# Side-chain changes in a minibinder against a Psychrosphaera DM13 domain-containing protein

Target sequence: MNLKSFSIFMLISLISACSDGMSDSEDKISEASEDMTTEEVQLRECASSHAMVGQTGELSTLSHSVSGTATIVDDCTIEITNFNYDGGGLIVQVYAGVDENYHPPAGFAISENIFGTRFVNQTYTVQLPTDKTLDDLNGISIWCSDVGVSFGDSLFN

Starting binder, 63 residues: PEKIGGYMYFEGEKVDLRNFDSPEELRRYFLERAPDISAFKLEEYLEYFRKYLEKKRRAAAAQ

Modelled complex:
Amino acid sequence: MNLKSFSIFMLISLISACSDGMSDSEDKISEASEDMTTEEVQLRECASSHAMVGQTGELSTLSHSVSGTATIVDDCTIEITNFNYDGGGLIVQVYAGVDENYHPPAGFAISENIFGTRFVNQTYTVQLPTDKTLDDLNGISIWCSDVGVSFGDSLFN
Amino acid sequence: PEKIGGYMYFEGEKVDLRNFDSPEELRRYFLERAPDISAFKLEEYLEYFRKYLEKKRRAAAAQ
């Protein structure tokens, strides 16, 4: 066993390992770029024809540290930027509604249950159900349906 | 100005938090109407009310 081989191999091995994964191919480049969605985020595309598109609202803080800015980004998509939420409650979803009424049937869910997920200045994007439009809402709430309270909400304007 | 809140829904009905002076009063209100309410759910209602009282107090002090 030669000590000299040990030294040389180790250095070479480390360098090779560093250059591996990223050199491939990619890529792909010729085109594919128009598809920026990932498997985790499956957003449908919608028009931007509704008069409410571009409106915003600042989420109030009523419970569980909720804050953030909601923006209507197209006819079916709402984006919450700088979203904060401590993950508490039980059944917690983004709800849409009219004039601060988020209780069903007037209020309706536009997200999955986010209970147990802590958000720290994150961007969270949600979409209207296919049977709803921007005519069915003028605000959103981080709504706990188990106890019928808003953790934080805003009207759009 | 900081939004204070002032309501919650209990068994499909809107509860006006201005009608209660203390967490103990609200606890009695719930237990009288739903004696089998889970402790977890009751504490979520009561914690929401405590935050409402804190915000109400801050709003009064800011005058």

The site on this DM13 domain-containing protein combines strand residues, including W143 and G148 to F151, with loops carrying S60 to H64, L90, E100 to H103, D146 and V147. The binder meets it mainly through its first strand and second helix.

All structures and effects here are computed, so each verdict reflects a prediction and no laboratory measurement. Each mutant is compared with the parent sequence, meaning the best design up to that point.

## E44->T

This mutation is predicted to be very harmful. E44, on the binder's second helix, hydrogen-bonds to target H64 and rests against V147. With threonine, the binder cannot be placed reliably. A short, beta-branched side chain may reach the target poorly or unsettle the helix.

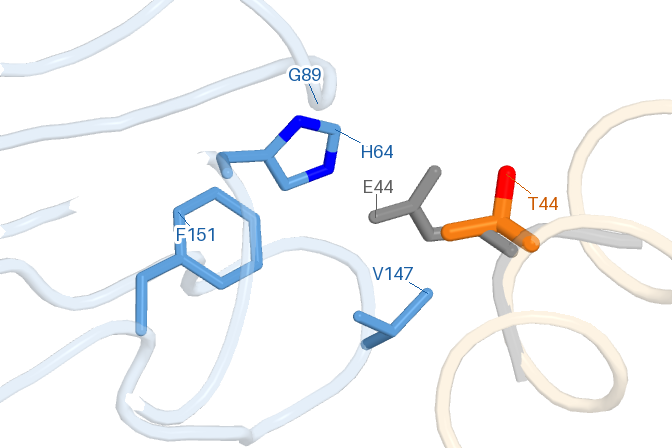
E44->T overlaid on the parent's pose near H64, G89, V147 and F151, with the old side chain gray, the new one orange and target residues blue. Dashes in these pictures mark polar contacts in a single prediction; only those that persist from model to model count as bonds in the text.

## Y48->F

Removing this hydroxyl is predicted to do great harm. In the second helix, Y48 lies against target S63 and V149 and hydrogen-bonds to the S150 backbone. Phenylalanine keeps the ring, yet yields no dependable complex, which suggests that the hydroxyl matters.

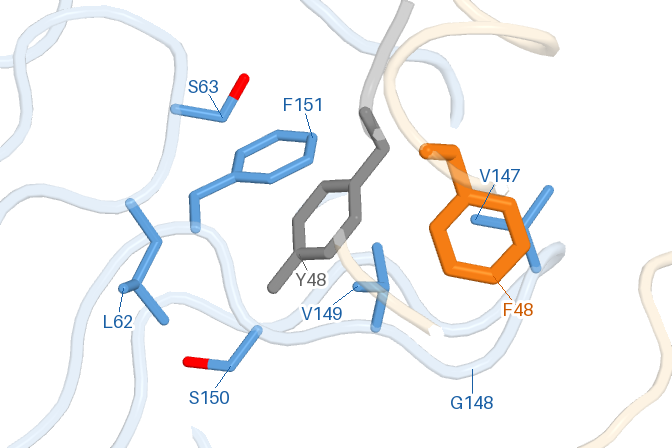
Y48->F with target residues including S63, V149, S150 and F151.

## K51->N

Asparagine here is predicted to be helpful, and the mutant becomes the parent sequence. K51, on the second helix, only grazes target L62 and S63, whereas N51 hydrogen-bonds to the L62 backbone. The compact amide may fit this loop better. The gain comes even though binder Y48 loses its S63 contact and its S150 hydrogen bond in this model.

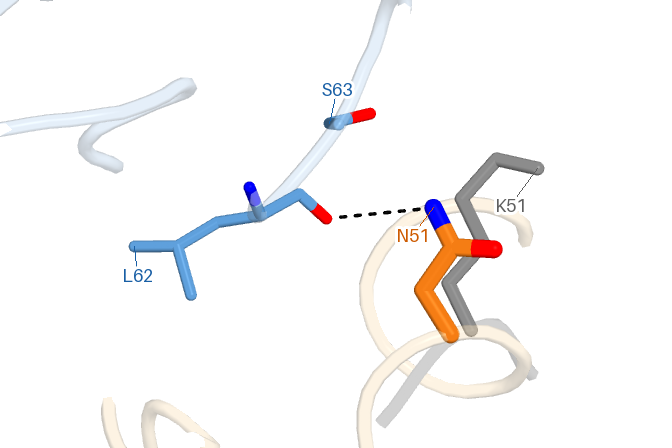
K51->N beside target L62 and S63.

## K55->R

This exchange is predicted to help and is carried forward alongside N51. One helical turn beyond position 51, the parent's lysine touches target L62 and hydrogen-bonds to the T61 backbone. Arginine keeps the L62 contact and bonds to the backbone of L62 instead. Its broad guanidinium group probably offers better geometry for meeting the loop's carbonyls. Elsewhere, binder K41 loses contact with target D146.

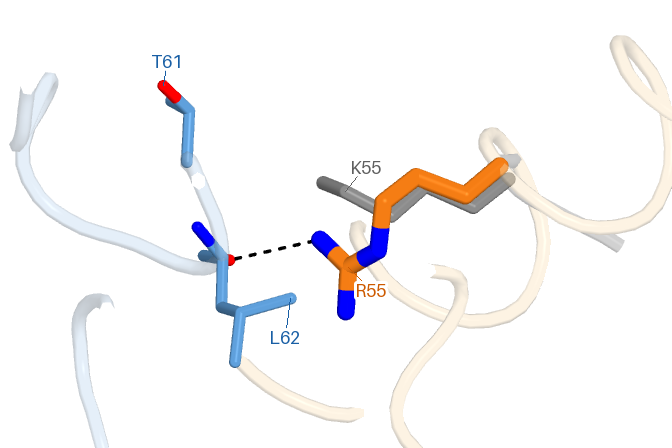
K55->R beside target T61 and L62.

## S22->D

The mutation is predicted to be harmless, with no gain, so S22 stays. Neither serine nor aspartate makes a lasting target contact from this binder loop, which likely explains why the added charge matters so little.

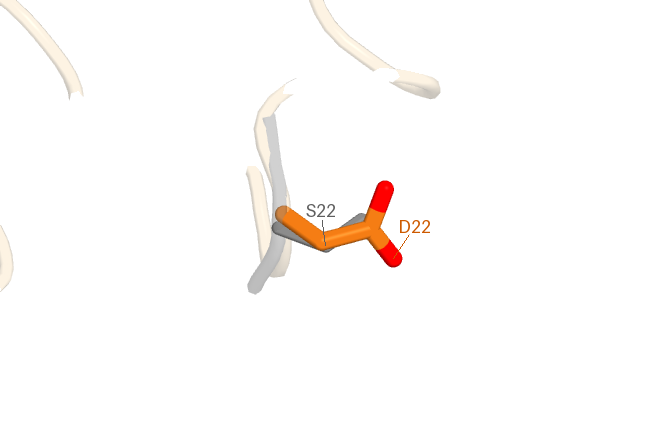
S22->D, with no target residue near enough to show.

## Y9->N

A strongly harmful effect is predicted. Y9, in the binder's first strand, packs against target H103, W143 and G148 and shares a backbone-to-backbone hydrogen bond with G148. Asparagine preserves most of this and adds a hydrogen bond to H103, but no longer touches W143. The extra polar contact apparently cannot replace the ring's broad packing surface.

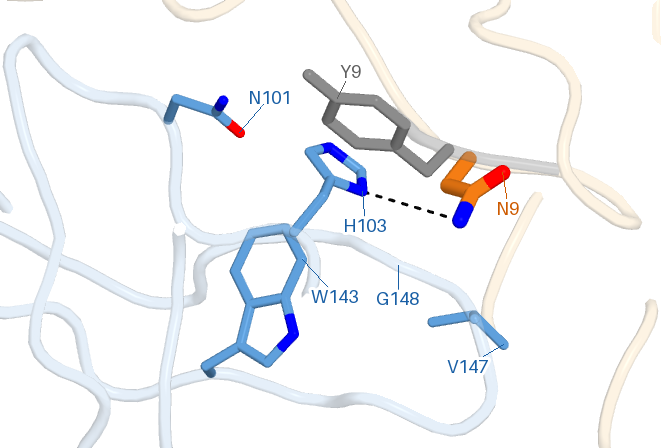
Y9->N with target N101, H103, W143, V147 and G148.

## Y48->L

Leucine is predicted to be very harmful here. In the current parent sequence, Y48 contacts target V149 and again hydrogen-bonds to the S150 backbone. The mutant has no well-defined placement. Taken with the phenylalanine result, this suggests that hydrophobic bulk is insufficient without a hydroxyl held within reach of the target strand.

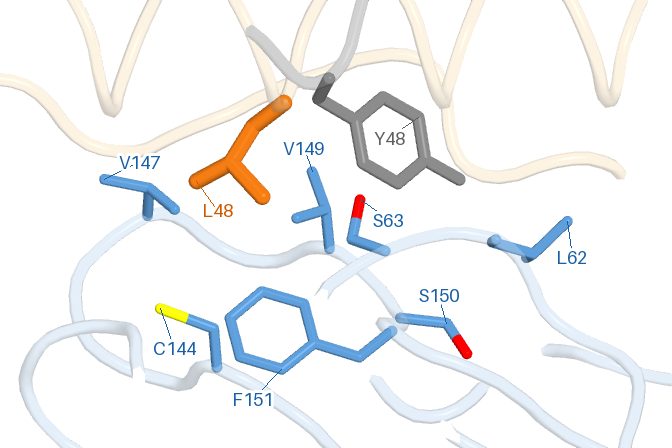
Y48->L with target residues including L62, V149, S150 and F151.

## N51->S

This substitution is predicted to be harmless but no improvement, and N51 is retained. The asparagine, which now hydrogen-bonds to target S63, gives way to a serine that merely brushes L62. Binder Y48 meanwhile gains contact with target F151. That packing may compensate, or a small polar side chain may matter more here than any particular bond.

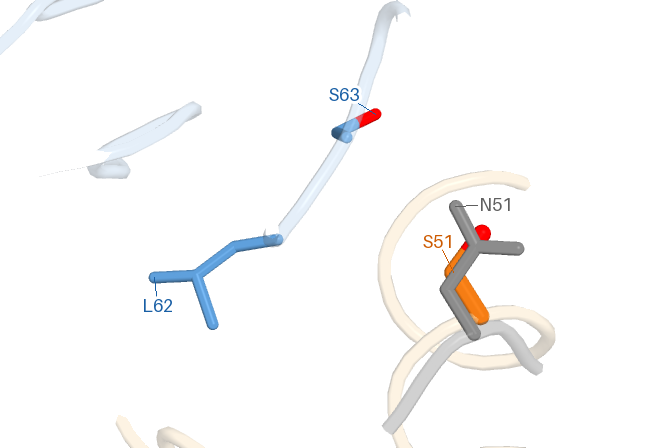
N51->S beside target L62 and S63.

## M8->W

The prediction for tryptophan is severe harm. M8 extends from the binder's first strand onto target V149, and its replacement leaves the docking uncertain. Methionine is slim and flexible, so a rigid indole may simply be too large for the space.

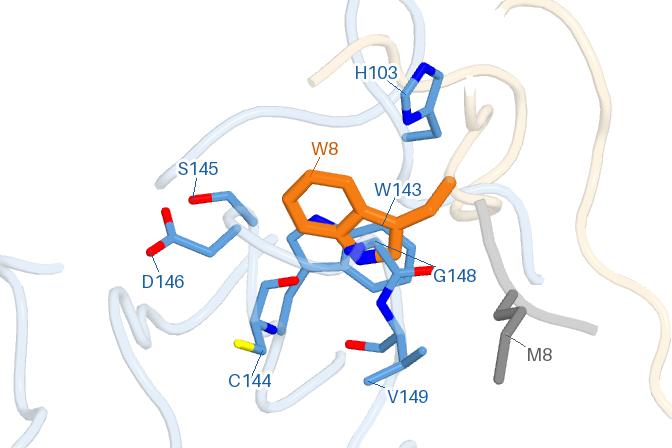
M8->W overlaid on the parent's pose, with target residues including W143, G148 and V149.

## E44->L

Leucine at this position is predicted to be harmless, and the parent sequence keeps E44. Glutamate touches target H64 and V147 and hydrogen-bonds to the histidine. Leucine gives up H64, keeps V147 and picks up L90, while binder Y48 gains contact with target S150. Nonpolar packing can apparently stand in for the hydrogen bond. Glutamate and leucine both reach farther than threonine and suit a helix better, which could explain why only threonine fares badly.

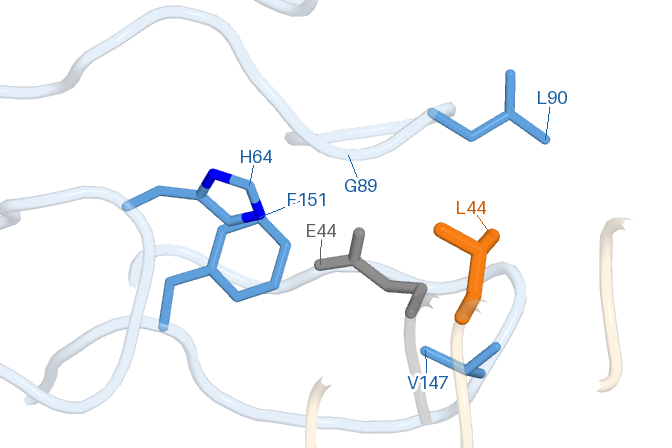
E44->L with target H64, G89, L90, V147 and F151.

## Y9->L

This mutation is predicted to be harmful. Like tyrosine, leucine contacts target H103, W143 and G148 and keeps the backbone bond. Binder F40 and K41 even gain contacts with target G89 and D146, respectively, so the contacts alone do not explain the loss. A flat ring may cover H103 and W143 best, with leucine a closer substitute than asparagine.

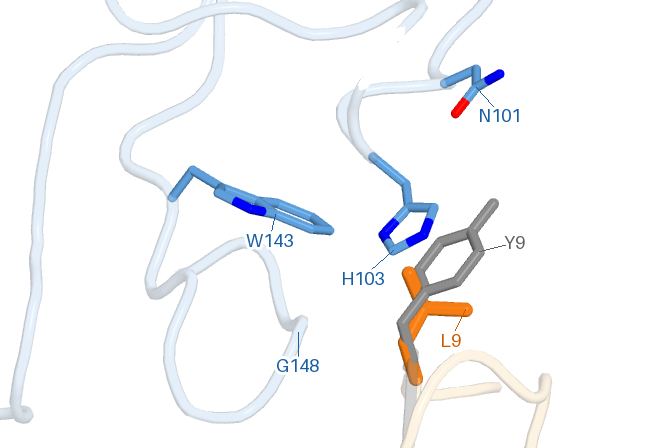
Y9->L with target N101, H103, W143 and G148.

## R55->T

Threonine is predicted to do substantial harm. Binder R55 lies along target L62 and hydrogen-bonds to its backbone, whereas T55 has no consistent contact with the target. It is probably too short to span the gap from helix to loop.

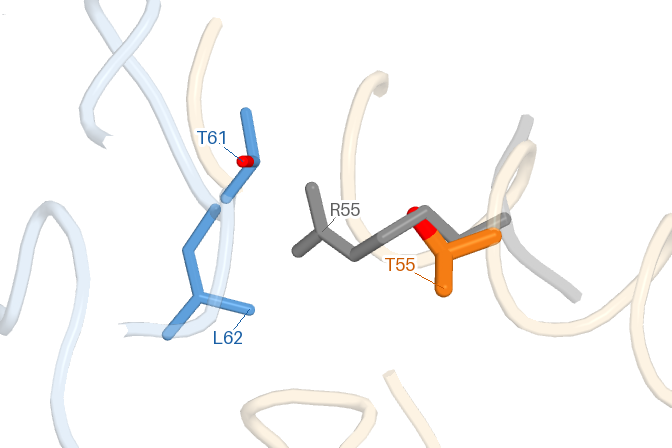
R55->T beside target T61 and L62.

## G12->L

Adding a side chain here is predicted to be very harmful. In this binder loop, both residues only skim target H103, and binder K41 gains a contact with target D146. Neither observation accounts for the result. Glycine may allow a backbone turn that leucine would strain.

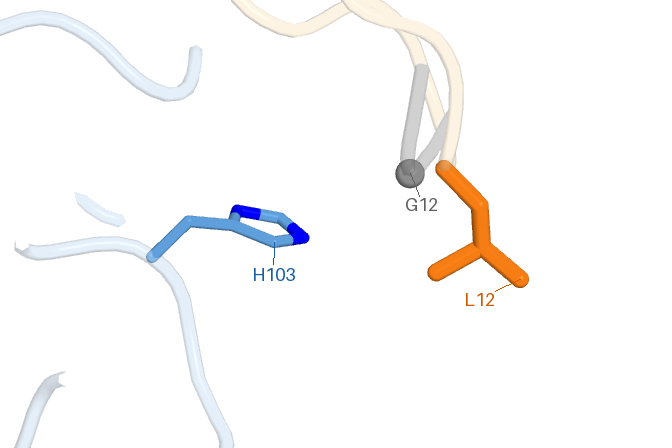
G12->L beside target H103.

## R55->Y

The aromatic replacement is predicted to be highly harmful. Where arginine holds target L62 through packing and a backbone hydrogen bond, tyrosine gives no trustworthy arrangement of the two proteins. Size alone seems inadequate, perhaps because the ring lacks the flexibility and positive charge of arginine and lysine.

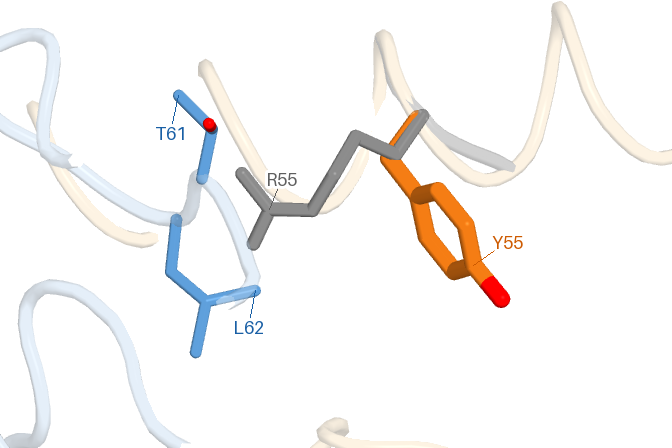
R55->Y overlaid on the parent's pose beside target T61 and L62.

## Y45->R

This mutation is predicted to be very helpful, and it joins N51 and R55 in the parent sequence. Y45, on the second helix, simply rests against target V147. Arginine preserves that contact and adds a hydrogen bond to the V147 backbone. Binder K41 trades its bond to the target D146 backbone for packing against that residue, and binder Y48 gains contact with target S150.

Arginine plausibly serves two roles, with its carbon chain covering valine while its tip donates a hydrogen bond. Its charge may also suit the neighbouring D146, although no salt bridge is seen.

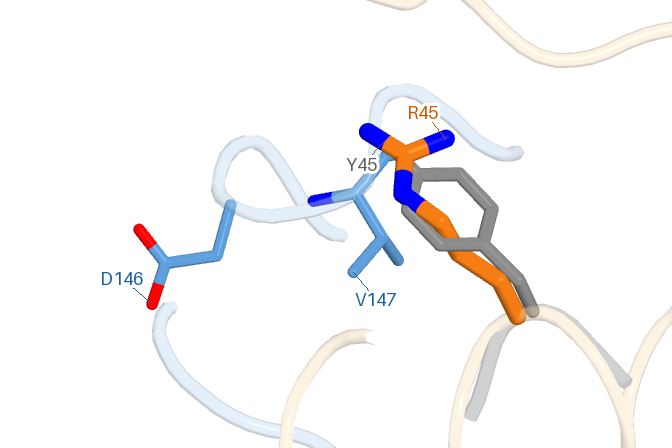
Y45->R beside target D146 and V147.

## K41->I

Isoleucine is predicted to be harmless, without enough difference to displace K41. From the second helix, lysine now contacts target L90, D146 and V147, while isoleucine keeps only L90 and V147. In this background, the position seems to need nonpolar surface more than charge.

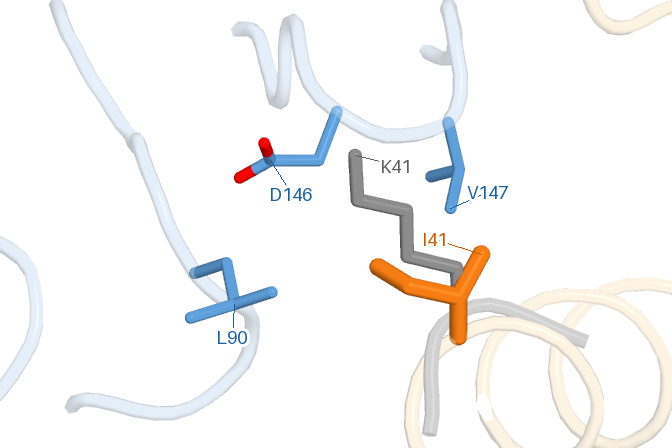
K41->I with target L90, D146 and V147.

## R55->E

Reversing the charge is predicted to be very harmful. Arginine packs against target L62 and bonds to its backbone, but the glutamate mutant has no reliable binding geometry. A carboxylate cannot donate a hydrogen bond to a backbone carbonyl, which may be why it suits this loop so poorly.

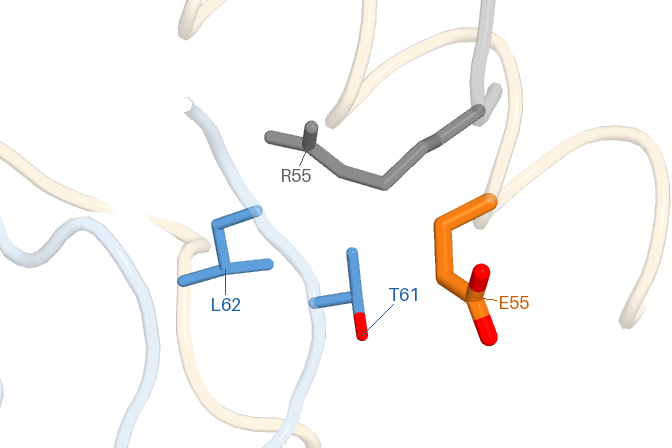
R55->E beside target T61 and L62.

## K51->N + K55->R + Y45->R

The best design of the series carries these three mutations. It is predicted to be far better than the starting binder, and its interface is modelled with confidence.

Final sequence: PEKIGGYMYFEGEKVDLRNFDSPEELRRYFLERAPDISAFKLEERLEYFRNYLERKRRAAAAQ

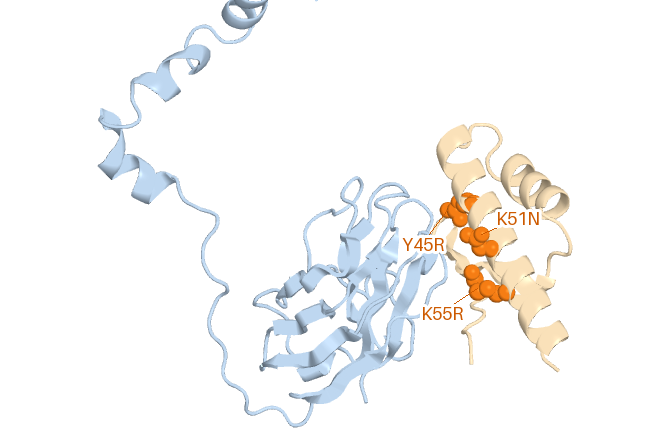
The whole final complex, with the target pale blue, the binder pale orange and the changed side chains R45, N51 and R55 as orange spheres.

## What this target wants from a binder

The predictions favor side chains that pack against the target while hydrogen-bonding to its backbone: binder R45 at target V147, Y48 at V149 and S150, and R55 at L62. On the binder's first strand, they favor tyrosine at position 9, against target H103 and W143, and slender methionine at position 8. Binder K3 forms salt bridges with target E100 and D153, Y7 bonds to the E100 backbone, and F40 covers L90, though no mutant tests these three.

Other binder positions allow some choice: lysine or isoleucine at 41, glutamate or leucine at 44, and a small polar residue at 51. The predictions argue against phenylalanine or leucine at 48, loss of the ring at 9, tryptophan at 8, threonine at 44, leucine in place of G12, and a short, aromatic or acidic side chain at 55.